The target, a bacterial thioredoxin family protein: MVKIEVLGTGCKKCEALTEAAKTAVESLGLDGQIEKITAISEITKRGVMLTPALAVNGAVVVQGKVPDVDDLCALIKKASEK

The starting antibody Fv, with heavy chain (HC) and light chain (LC): VH: QVQLVQSGAEVKKPGSSVKVSCKASGGIDSDLIISWVRQAPGQGLEWMGWIIVSDGYANYAQKFQGRVIITADESSNTAYMELNSLKSEDTAVYYCAKNEWIPDDENDEVYIAVLTIWGQGTMVTVSS VL: DIVLTQTPLSLPVSLGDQASISCRSSQSLQDSNGVTLLHWYLQKPGQSPKLLIYKVSNRFSGVPDRFSGSGSGTDFTLKISRVEAEDLGVYFCSQENDGLRYTFGAGTKLELK

Co-folded model of the target and the binder:
């Protein structure tokens, strides 16, 4: 199981990143859990400086943008293999 | 709007410690994250660390690890910076500053954490 | 650790001059996503620092459009198109890395000739 966290205030880009992450996890055939993190304290502890952000198993792999699904697949796959 | 008010100036002897307070007031609508930054006379700025006031989680600059203790009291929205084993080189103005999430472009869909609100500073003089 | 080197350390000007301040980092500030978290602060005499420019080129609220930031990688510039008396003071560049960790340049003092 891969743990995916979407970090941010729940804005339109945060929702877009969540949907892109769902699509990427499905495309990779991974058993993944996606959680939204909206508390500033928890976002800060993960080292995030721009929102929206996405973390894979605790490691931030993107912040401040919503990659297209292909790029996000590559990021999630690389982070999940560590 | 949030305002940061710091404790008054201090004169200390070498080898002693100092504890500076930073009280936040006003429209606090999210978790309060306070950084400490110092400035020696005629010098630049040095970041020392930050704290999440709500739970006391702190992060320190490597230079200050082991000498600085940053704490907070959530009930009063106050952060503290304690610097131990003072030397003359520690003579500086000590600022607290709040991290604030601001839009990084015109569409307001991306937010960035930056130091926007600063306290008035606290002069700490270390002299024998 | 990342070192930010500012030049010049002192910049004498006349009011109305264009001013240009350089900040060079010891390594690229661009992360793997192409994001560069370089900021500029102004500290007027006797005051606390104030945010001027964030993320290389974005003016903070209330900052006049005579201020502009540019650069990429390791080389960054703050320009003032026409210096006014209220612009005098010390300018600092700063960068953020991993978990809101900041470093600052040594500052550039903008002062009257």
């Amino acid at each position: 199981m891969v743990k995916i966290e979407v970090l941010g205030t729940g804005c339109k880009k945060c929702e877009a990143l969540t949907e892109a992450a769902k699509t990427a996890v499905e495309s990779l055939g991974l058993d993944g859990q996606i959680e939204k993190i909206t508390a500033i304290s928890e976002i800060t502890k993960r080292g995030v400086m721009l929102t929206p952000a996405l973390a894979v198993n605790g490691a931030v792999v993107v912040q401040g943008k919503v990659p297209d699904v292909d790029d996000l697949c590559a990021l999630i796959k690389k982070a999940s293999e560590k | 709007q949030v305002q940061l008010v710091q404790s008054g100036a201090e004169v200390k002897k070498p080898g002693s410690s100092v504890k500076v307070s930073c009280k936040a007031s006003g429209g606090i609508d999210s978790d309060l994250i306070i950084s400490w930054v110092r400035q020696a006379p005629g010098q630049g700025l040095e970041w020392m660390g930050w704290i999440i006031v709500s739970d006391g989680y702190a992060n320190y600059a490597q230079k200050f690890q082991g000498r600085v203790i940053i704490t907070a009291d959530e009930s009063s929205n106050t952060a503290y910076m304690e610097l131990n084993s003072l030397k003359s080189e520690d003579t500086a103005v000590y600022y607290c500053a709040k991290n604030e999430w601001i839009p990084d472009d015109e569409n307001d869909e991306v937010y960035i954490a930056v130091l926007t609100i600063w306290g008035q500073g606290t002069m700490v003089t270390v002299s024998s | 650790d990342i070192v930010l080197t500012q030049t010049p350390l002192s910049l004498p000007v006349s009011l109305g001059d264009q001013a240009s301040i350089s900040c060079r980092s010891s390594q690229s500030l661009q992360d793997s996503n192409g994001v560069t978290l370089l900021h500029w602060y102004l500290q007027k005499p006797g005051q606390s620092p104030k945010l001027l420019i964030y993320k290389v080129s974005n003016r903070f609220s209330g900052v006049p459009d005579r201020f502009s930031g540019s650069g990429s990688g390791t080389d960054f510039t703050l320009k003032i198109s026409r210096v006014e008396a209220e612009d005098l003071g010390v300018y600092f560049c700063s960068q953020e890395n991993d978990g809101l960790r900041y470093t600052f340049g040594a500052g550039t003092k903008l002062e009257l000739k």

The target site centers on a loop from Gly47 to Pro52. Around it lie the helical stretch Ile40 to Lys45, Cys11 with the helical Lys12 and Lys13, and the strand Val61 to Gln63, followed by Gly64 and Lys65. Numbering is sequential along each chain. All structures and binding outcomes here are computed, not measured. Each design is built on and compared with the current lead, initially the starting antibody.

What happens with HC D31E/I33F, in CDR-H1?

Result: The pair is predicted to impair binding. HC Asp31 hydrogen-bonds to both the backbone and side chain of target Ser41, whereas the longer Glu keeps only the backbone bond and loses contact with Ile40. HC Phe33 meets target Thr44, as Ile did. The lost contacts may matter, but neither edit is tested alone.

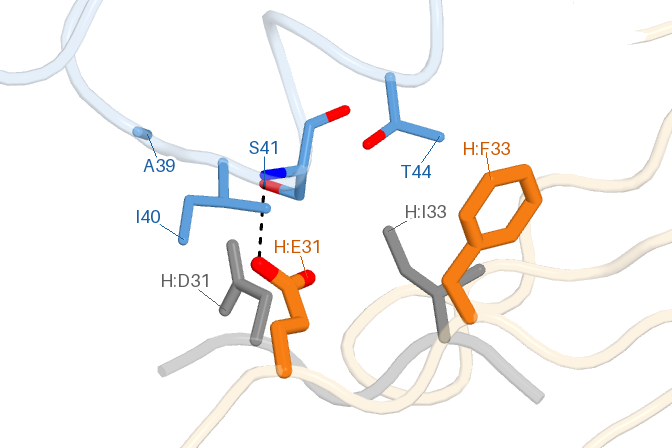
HC D31E/I33F by target Ile40, Ser41 and Thr44, with old side chains gray, new ones orange and target residues blue. Each close-up shows one of several predicted models, with close polar atoms joined by dashes; the discussion ignores those that don't recur across predictions.

How do HC I52Y in CDR-H2 and LC L37F in CDR-L1 fare?

Result: Binding is predicted to be severely impaired, and no reliable complex emerges. In the current lead, HC Ile52 rests against target Ser41 and Lys45, and LC Leu37 against Met49 and Leu50. Aromatic rings may be too bulky here.

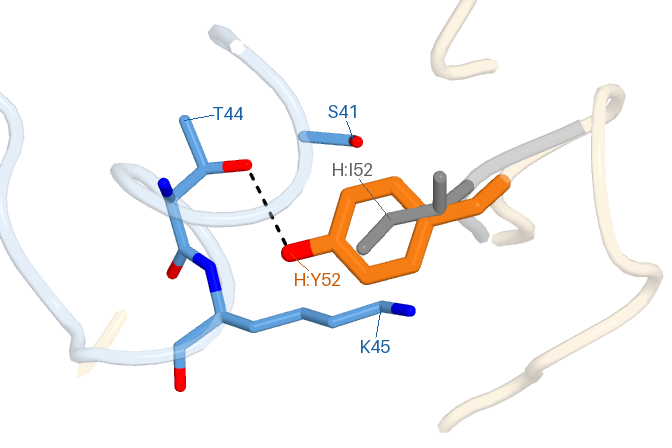
HC I52Y with target Ser41, Thr44 and Lys45.

What about HC W101M/D108P, in CDR-H3?

Result: This design is predicted to improve binding and becomes the current lead. HC Trp101 spans target Ile40, Ile43 and Val48 through Thr51, while Met touches just Leu50 and Thr51. HC Asp108 has no stable contact, but the backbone of Pro108 hydrogen-bonds to target Lys13. Proline may steady the loop, or the flexible Met may fit more easily despite covering less surface.

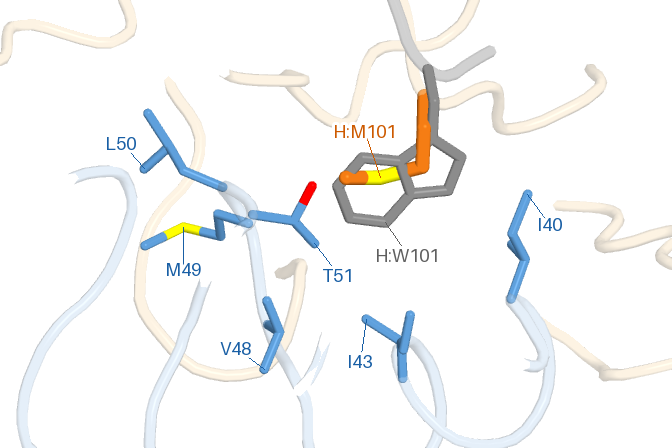
HC W101M with target Ile40, Ile43 and Val48 through Thr51.

What follows from HC E109Q/A113S, in the same loop?

Result: The edits are predicted to impair binding greatly, leaving the arrangement of the complex uncertain. HC Glu109 lies against target Cys11 and hydrogen-bonds to the backbones of Lys12 and Lys13, where its negative charge is plausibly useful. Gln removes that charge. HC Ala113 pairs backbones with target Met49 and touches its nonpolar side chain, which a hydroxyl may suit less well.

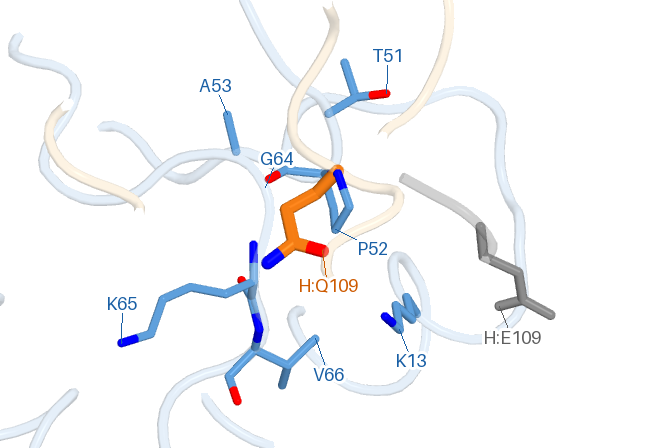
HC E109Q laid onto the earlier design's pose, near target Lys13, Thr51, Pro52 and Gly64.

How does the antibody respond to HC I33M with LC L37I?

Result: A large impairment of binding is predicted, with no dependable model of the complex. HC Ile33 sits on target Thr44, and LC Leu37 on Met49 and Leu50. Both replacements remain hydrophobic, which suggests that shape matters at one or both positions.

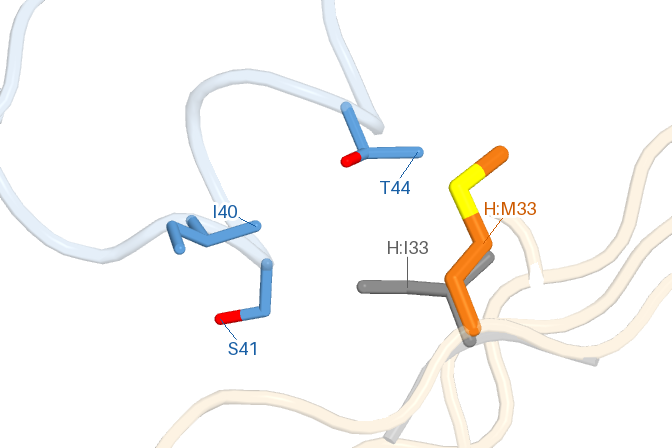
HC I33M laid onto the earlier design's pose, near target Ile40, Ser41 and Thr44.

What comes of HC E109D with LC D98S, in CDR-L3?

Result: Together they are predicted to improve binding, and both are carried forward. HC Asp109 keeps the charge and stays against target Cys11 and Lys13, but gives up Glu's hydrogen bonds and its Lys12 contact. LC position 98 goes from grazing target Met49 and Gln63 to grazing Gly47 and Met49. These contacts do not explain the gain.

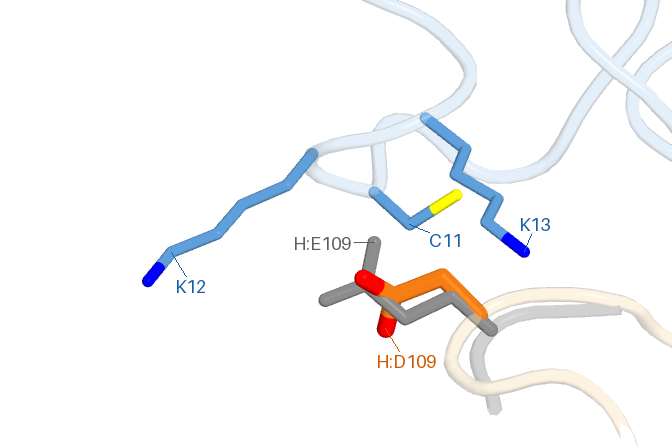
HC E109D with target Cys11, Lys12 and Lys13.

What is the effect of HC Y57F in CDR-H2 with LC S98M?

Result: Binding is predicted to stay about the same, so the current lead stands. HC Phe57 lies against target Lys45 as Tyr does, suggesting that the hydroxyl is dispensable. LC Met98 only brushes target Gly47 and Met49, like Ser, along with Gln63.

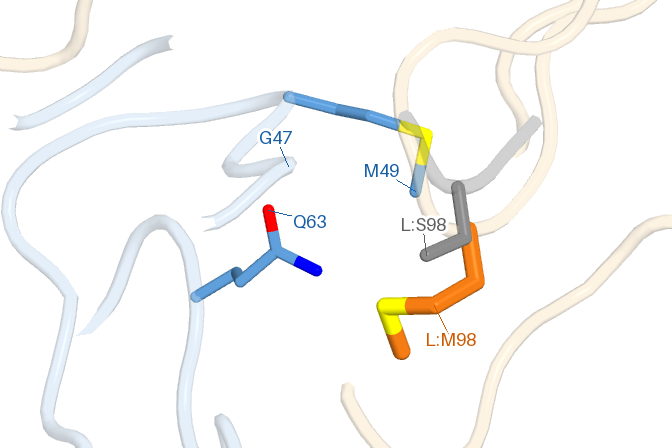
LC S98M with target Gly47, Met49 and Gln63.

And LC V35N/E96Q, in CDR-L1 and CDR-L3?

Result: The combination is predicted to improve binding and becomes the current lead. LC Asn35 keeps Val's contact with target Leu50, and its amide adds a hydrogen bond to the backbone of Gln63. LC Gln96 stays against target Met49, removing a charge from beside a nonpolar side chain. Either change could account for the gain.

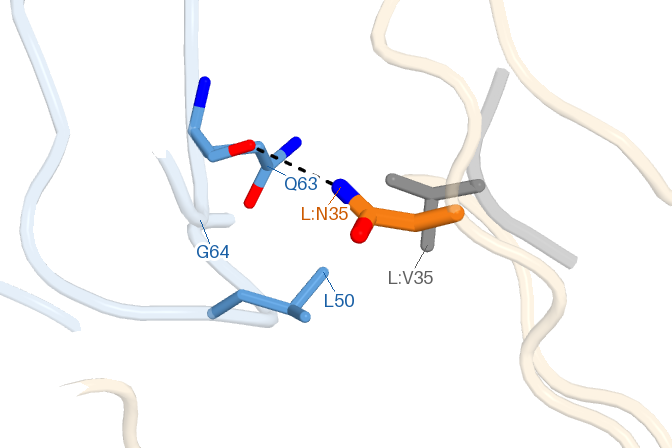
LC V35N with target Leu50, Gln63 and Gly64.

Where does HC I33V with LC L37F take the design?

Result: It is predicted to impair binding sharply. HC Val33 still touches target Thr44, and LC Phe37 still touches Met49 and Leu50. With the partners unchanged, the cause is unclear, though Val may underfill its space or Phe crowd the target loop.

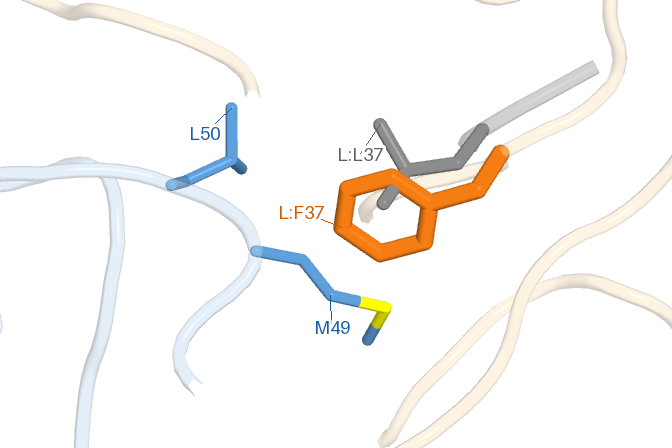
LC L37F with target Met49 and Leu50.

What if LC L37F is paired with HC V114T, in CDR-H3?

Result: This pairing is predicted to impair binding. Neither Val nor Thr at HC position 114 holds a contact with the target, while LC Phe37 takes Leu's place against target Met49 and Leu50. Suspicion falls on the ring, although Thr could affect CDR-H3 indirectly.

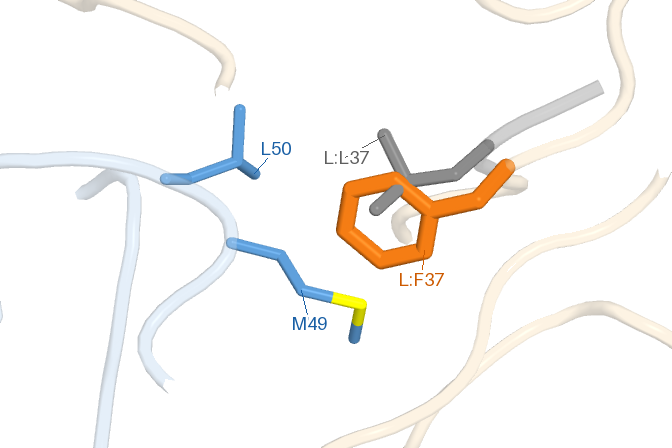
LC L37F beside target Met49 and Leu50.

How does HC D109G with LC Q96Y perform?

Result: The two are predicted to impair binding heavily. Where HC Asp109 rests on target Cys11 and Lys13, Gly merely skims these residues, Thr51 and Pro52. Glycine removes the charge and may loosen the loop. LC Tyr96 keeps the contact with target Met49, while HC Ile52 loses touch with Thr44.

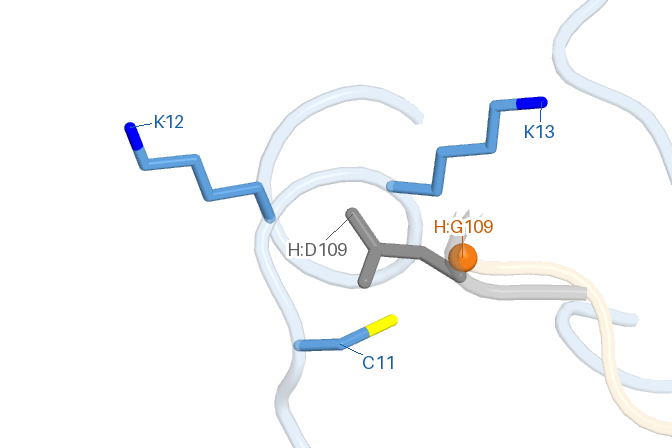
HC D109G with target Cys11, Lys12 and Lys13.

What do HC I112D in CDR-H3 and LC N97S in CDR-L3 do?

Result: Binding is predicted to be strongly impaired. HC Asp112 replaces Ile against target Leu50, and putting a charge on a hydrophobic surface is probably costly. HC Pro108 also loses its hydrogen bond to target Lys13. LC position 97 hardly reaches target Met49 with either side chain.

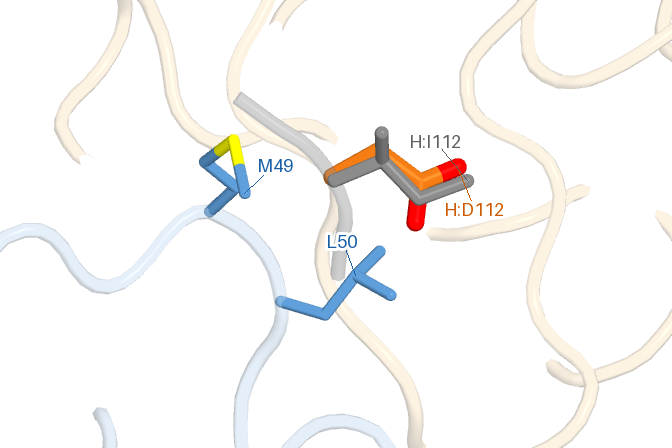
HC I112D with target Met49 and Leu50.

What is the outcome of HC I33V/I52L?

Result: These edits are predicted to impair binding substantially. HC Val33 stays on target Thr44. HC Leu52 keeps Ile's contacts with target Ser41 and Lys45 but misses Thr44, suggesting that the branching of the side chain matters. HC Asp55 is no longer close to the like-charged target Glu42, but any relief is evidently insufficient.

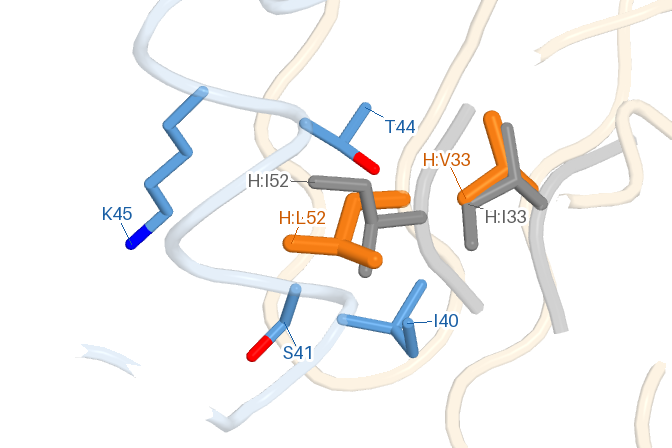
HC I33V/I52L with target Ile40, Ser41, Thr44 and Lys45.

Suppose HC I33V is joined by LC N97G?

Result: The design is predicted to impair binding. HC Val33 retains the contact with target Thr44, and LC Gly97, like Asn, only grazes Met49. Nearby, LC Gly99 loses its backbone hydrogen bond to target Gly47, perhaps because the extra glycine makes CDR-L3 more flexible.

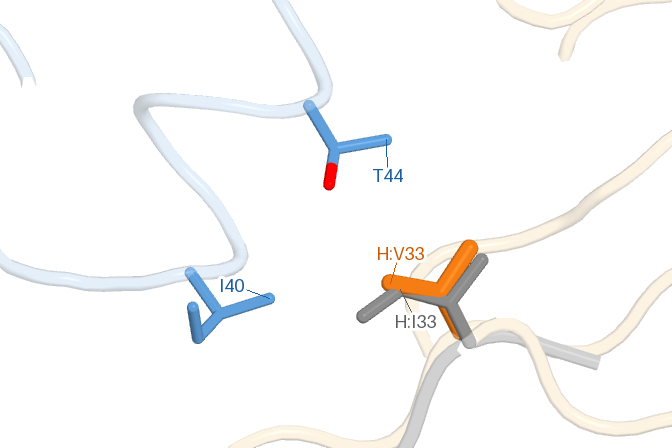
HC I33V with target Ile40 and Thr44.

What about HC Y111F in CDR-H3 with LC L100Y in CDR-L3?

Result: A major impairment of binding is predicted. HC Phe111 preserves the backbone pairing with target Thr51. LC Leu100 fits against target Thr44, Gly47 and Met49, whereas Tyr keeps only Thr44 and hydrogen-bonds to the backbone of Val48. HC Met101 gains target Ile40, but HC Ile52 loses Thr44 and HC Pro108 loses its bond to Lys13. The ring may be shifting the interface.

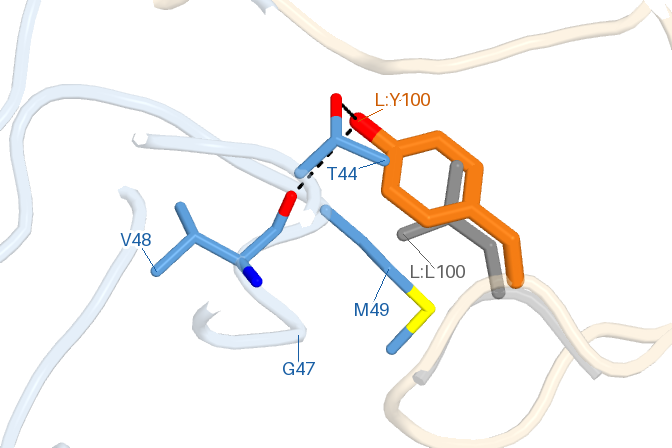
LC L100Y with target Thr44, Gly47, Val48 and Met49.

How do HC D109G/I112S work together?

Result: They are predicted to impair binding severely. HC Gly109 gives up Asp's close contact with target Cys11 and Lys13, and HC Ser112 scarcely reaches Leu50, which Ile covers. LC Lys55 now touches target Leu50, apparently without making up for the smaller side chains.

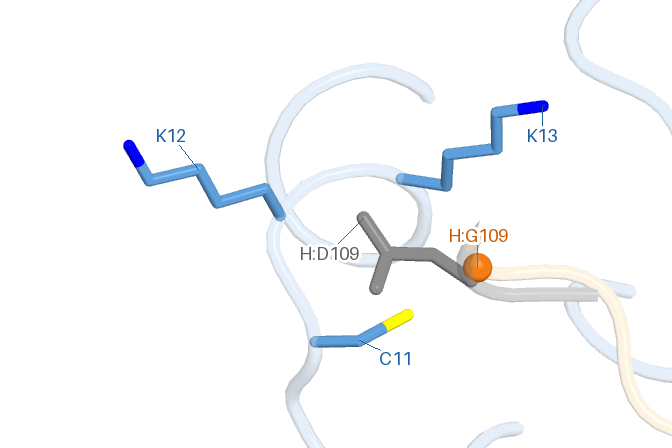
HC D109G beside target Cys11, Lys12 and Lys13.

What happens when HC M101H accompanies LC L37F?

Result: Binding is predicted to be impaired. HC His101 trades Met's contact with target Thr51 for one with Ile40, while LC Phe37 stays against Met49 and Leu50. Since every design containing L37F does worse, the loss cannot be pinned on histidine.

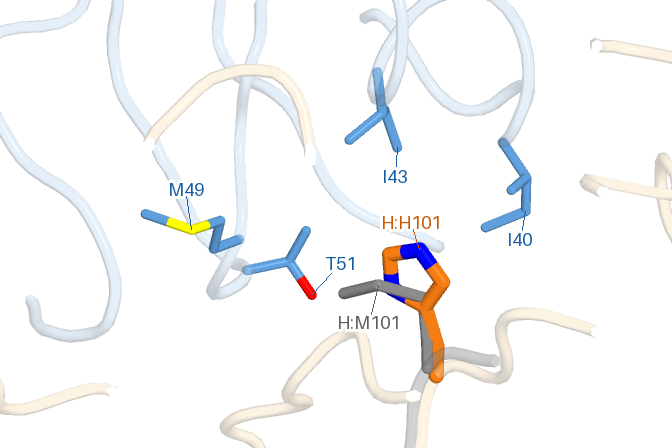
HC M101H with target Ile40, Ile43, Met49 and Thr51.

What does HC P108L with LC L100H bring?

Result: The pair is predicted to impair binding greatly. HC Leu108 loses Pro's backbone hydrogen bond to target Lys13. LC His100 keeps Leu's partners and bonds to the backbone of target Val48, and LC Asn33 gains a bond to Lys65, but HC Ile52 loses Thr44. As with Tyr100, a new hydrogen bond appears unable to offset changes elsewhere.

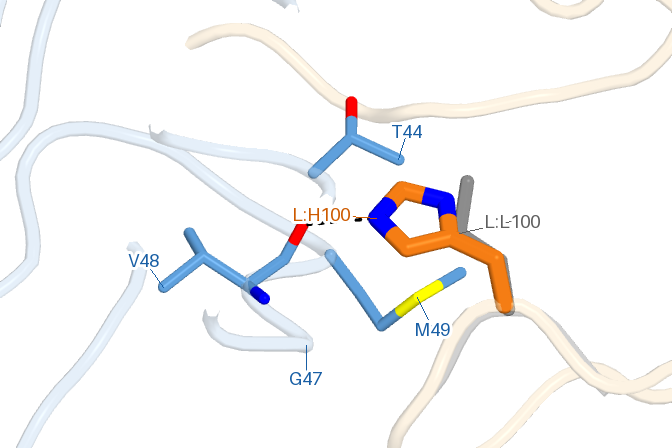
LC L100H with target Thr44, Gly47, Val48 and Met49.

The best design carries HC W101M/D108P/E109D and LC V35N/E96Q/D98S. It has a confidently modelled interface and is predicted to bind far better than the starting antibody.

Its sequence: VH: QVQLVQSGAEVKKPGSSVKVSCKASGGIDSDLIISWVRQAPGQGLEWMGWIIVSDGYANYAQKFQGRVIITADESSNTAYMELNSLKSEDTAVYYCAKNEMIPDDENPDVYIAVLTIWGQGTMVTVSS VL: DIVLTQTPLSLPVSLGDQASISCRSSQSLQDSNGNTLLHWYLQKPGQSPKLLIYKVSNRFSGVPDRFSGSGSGTDFTLKISRVEAEDLGVYFCSQQNSGLRYTFGAGTKLELK

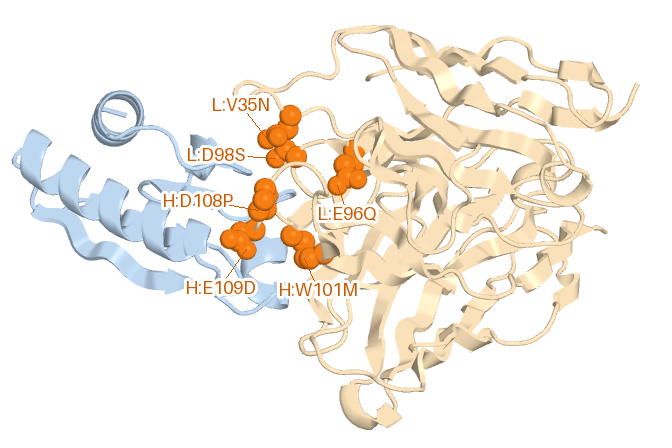
The final complex, with the target pale blue, the binder pale orange and side chains that differ from the start as orange spheres.

The predictions favor a binder that grips the target's central loop by both backbone and side chains, though paired edits leave individual contributions uncertain. HC Tyr111, HC Ala113 and LC Gly99 pair with the backbones of target Thr51, Met49 and Gly47. Target Met49 and Leu50 suit aliphatic partners, namely HC Ile112, LC Leu37 and LC Leu100, with neutral LC Gln96 alongside and flexible HC Met101 at Thr51.

On the helix, the favored arrangement keeps HC Ile33, Trp50 and Ile52 around target Thr44, and the short HC Asp31 at Ser41. Target Lys45 takes a salt bridge from HC Asp55 and an aromatic ring at HC position 57. At the edges, the models favor HC Pro108 and an acidic Asp109 by target Lys13, and the amide of LC Asn35 at the Gln63 backbone.

The predictions argue against rings at LC positions 37, 96 and 100, small polar or charged residues at HC position 112, and loss of the acid at HC position 109. Even conservative swaps at HC Ile33, HC Ile52 and LC Leu37 appear only in designs predicted to bind worse.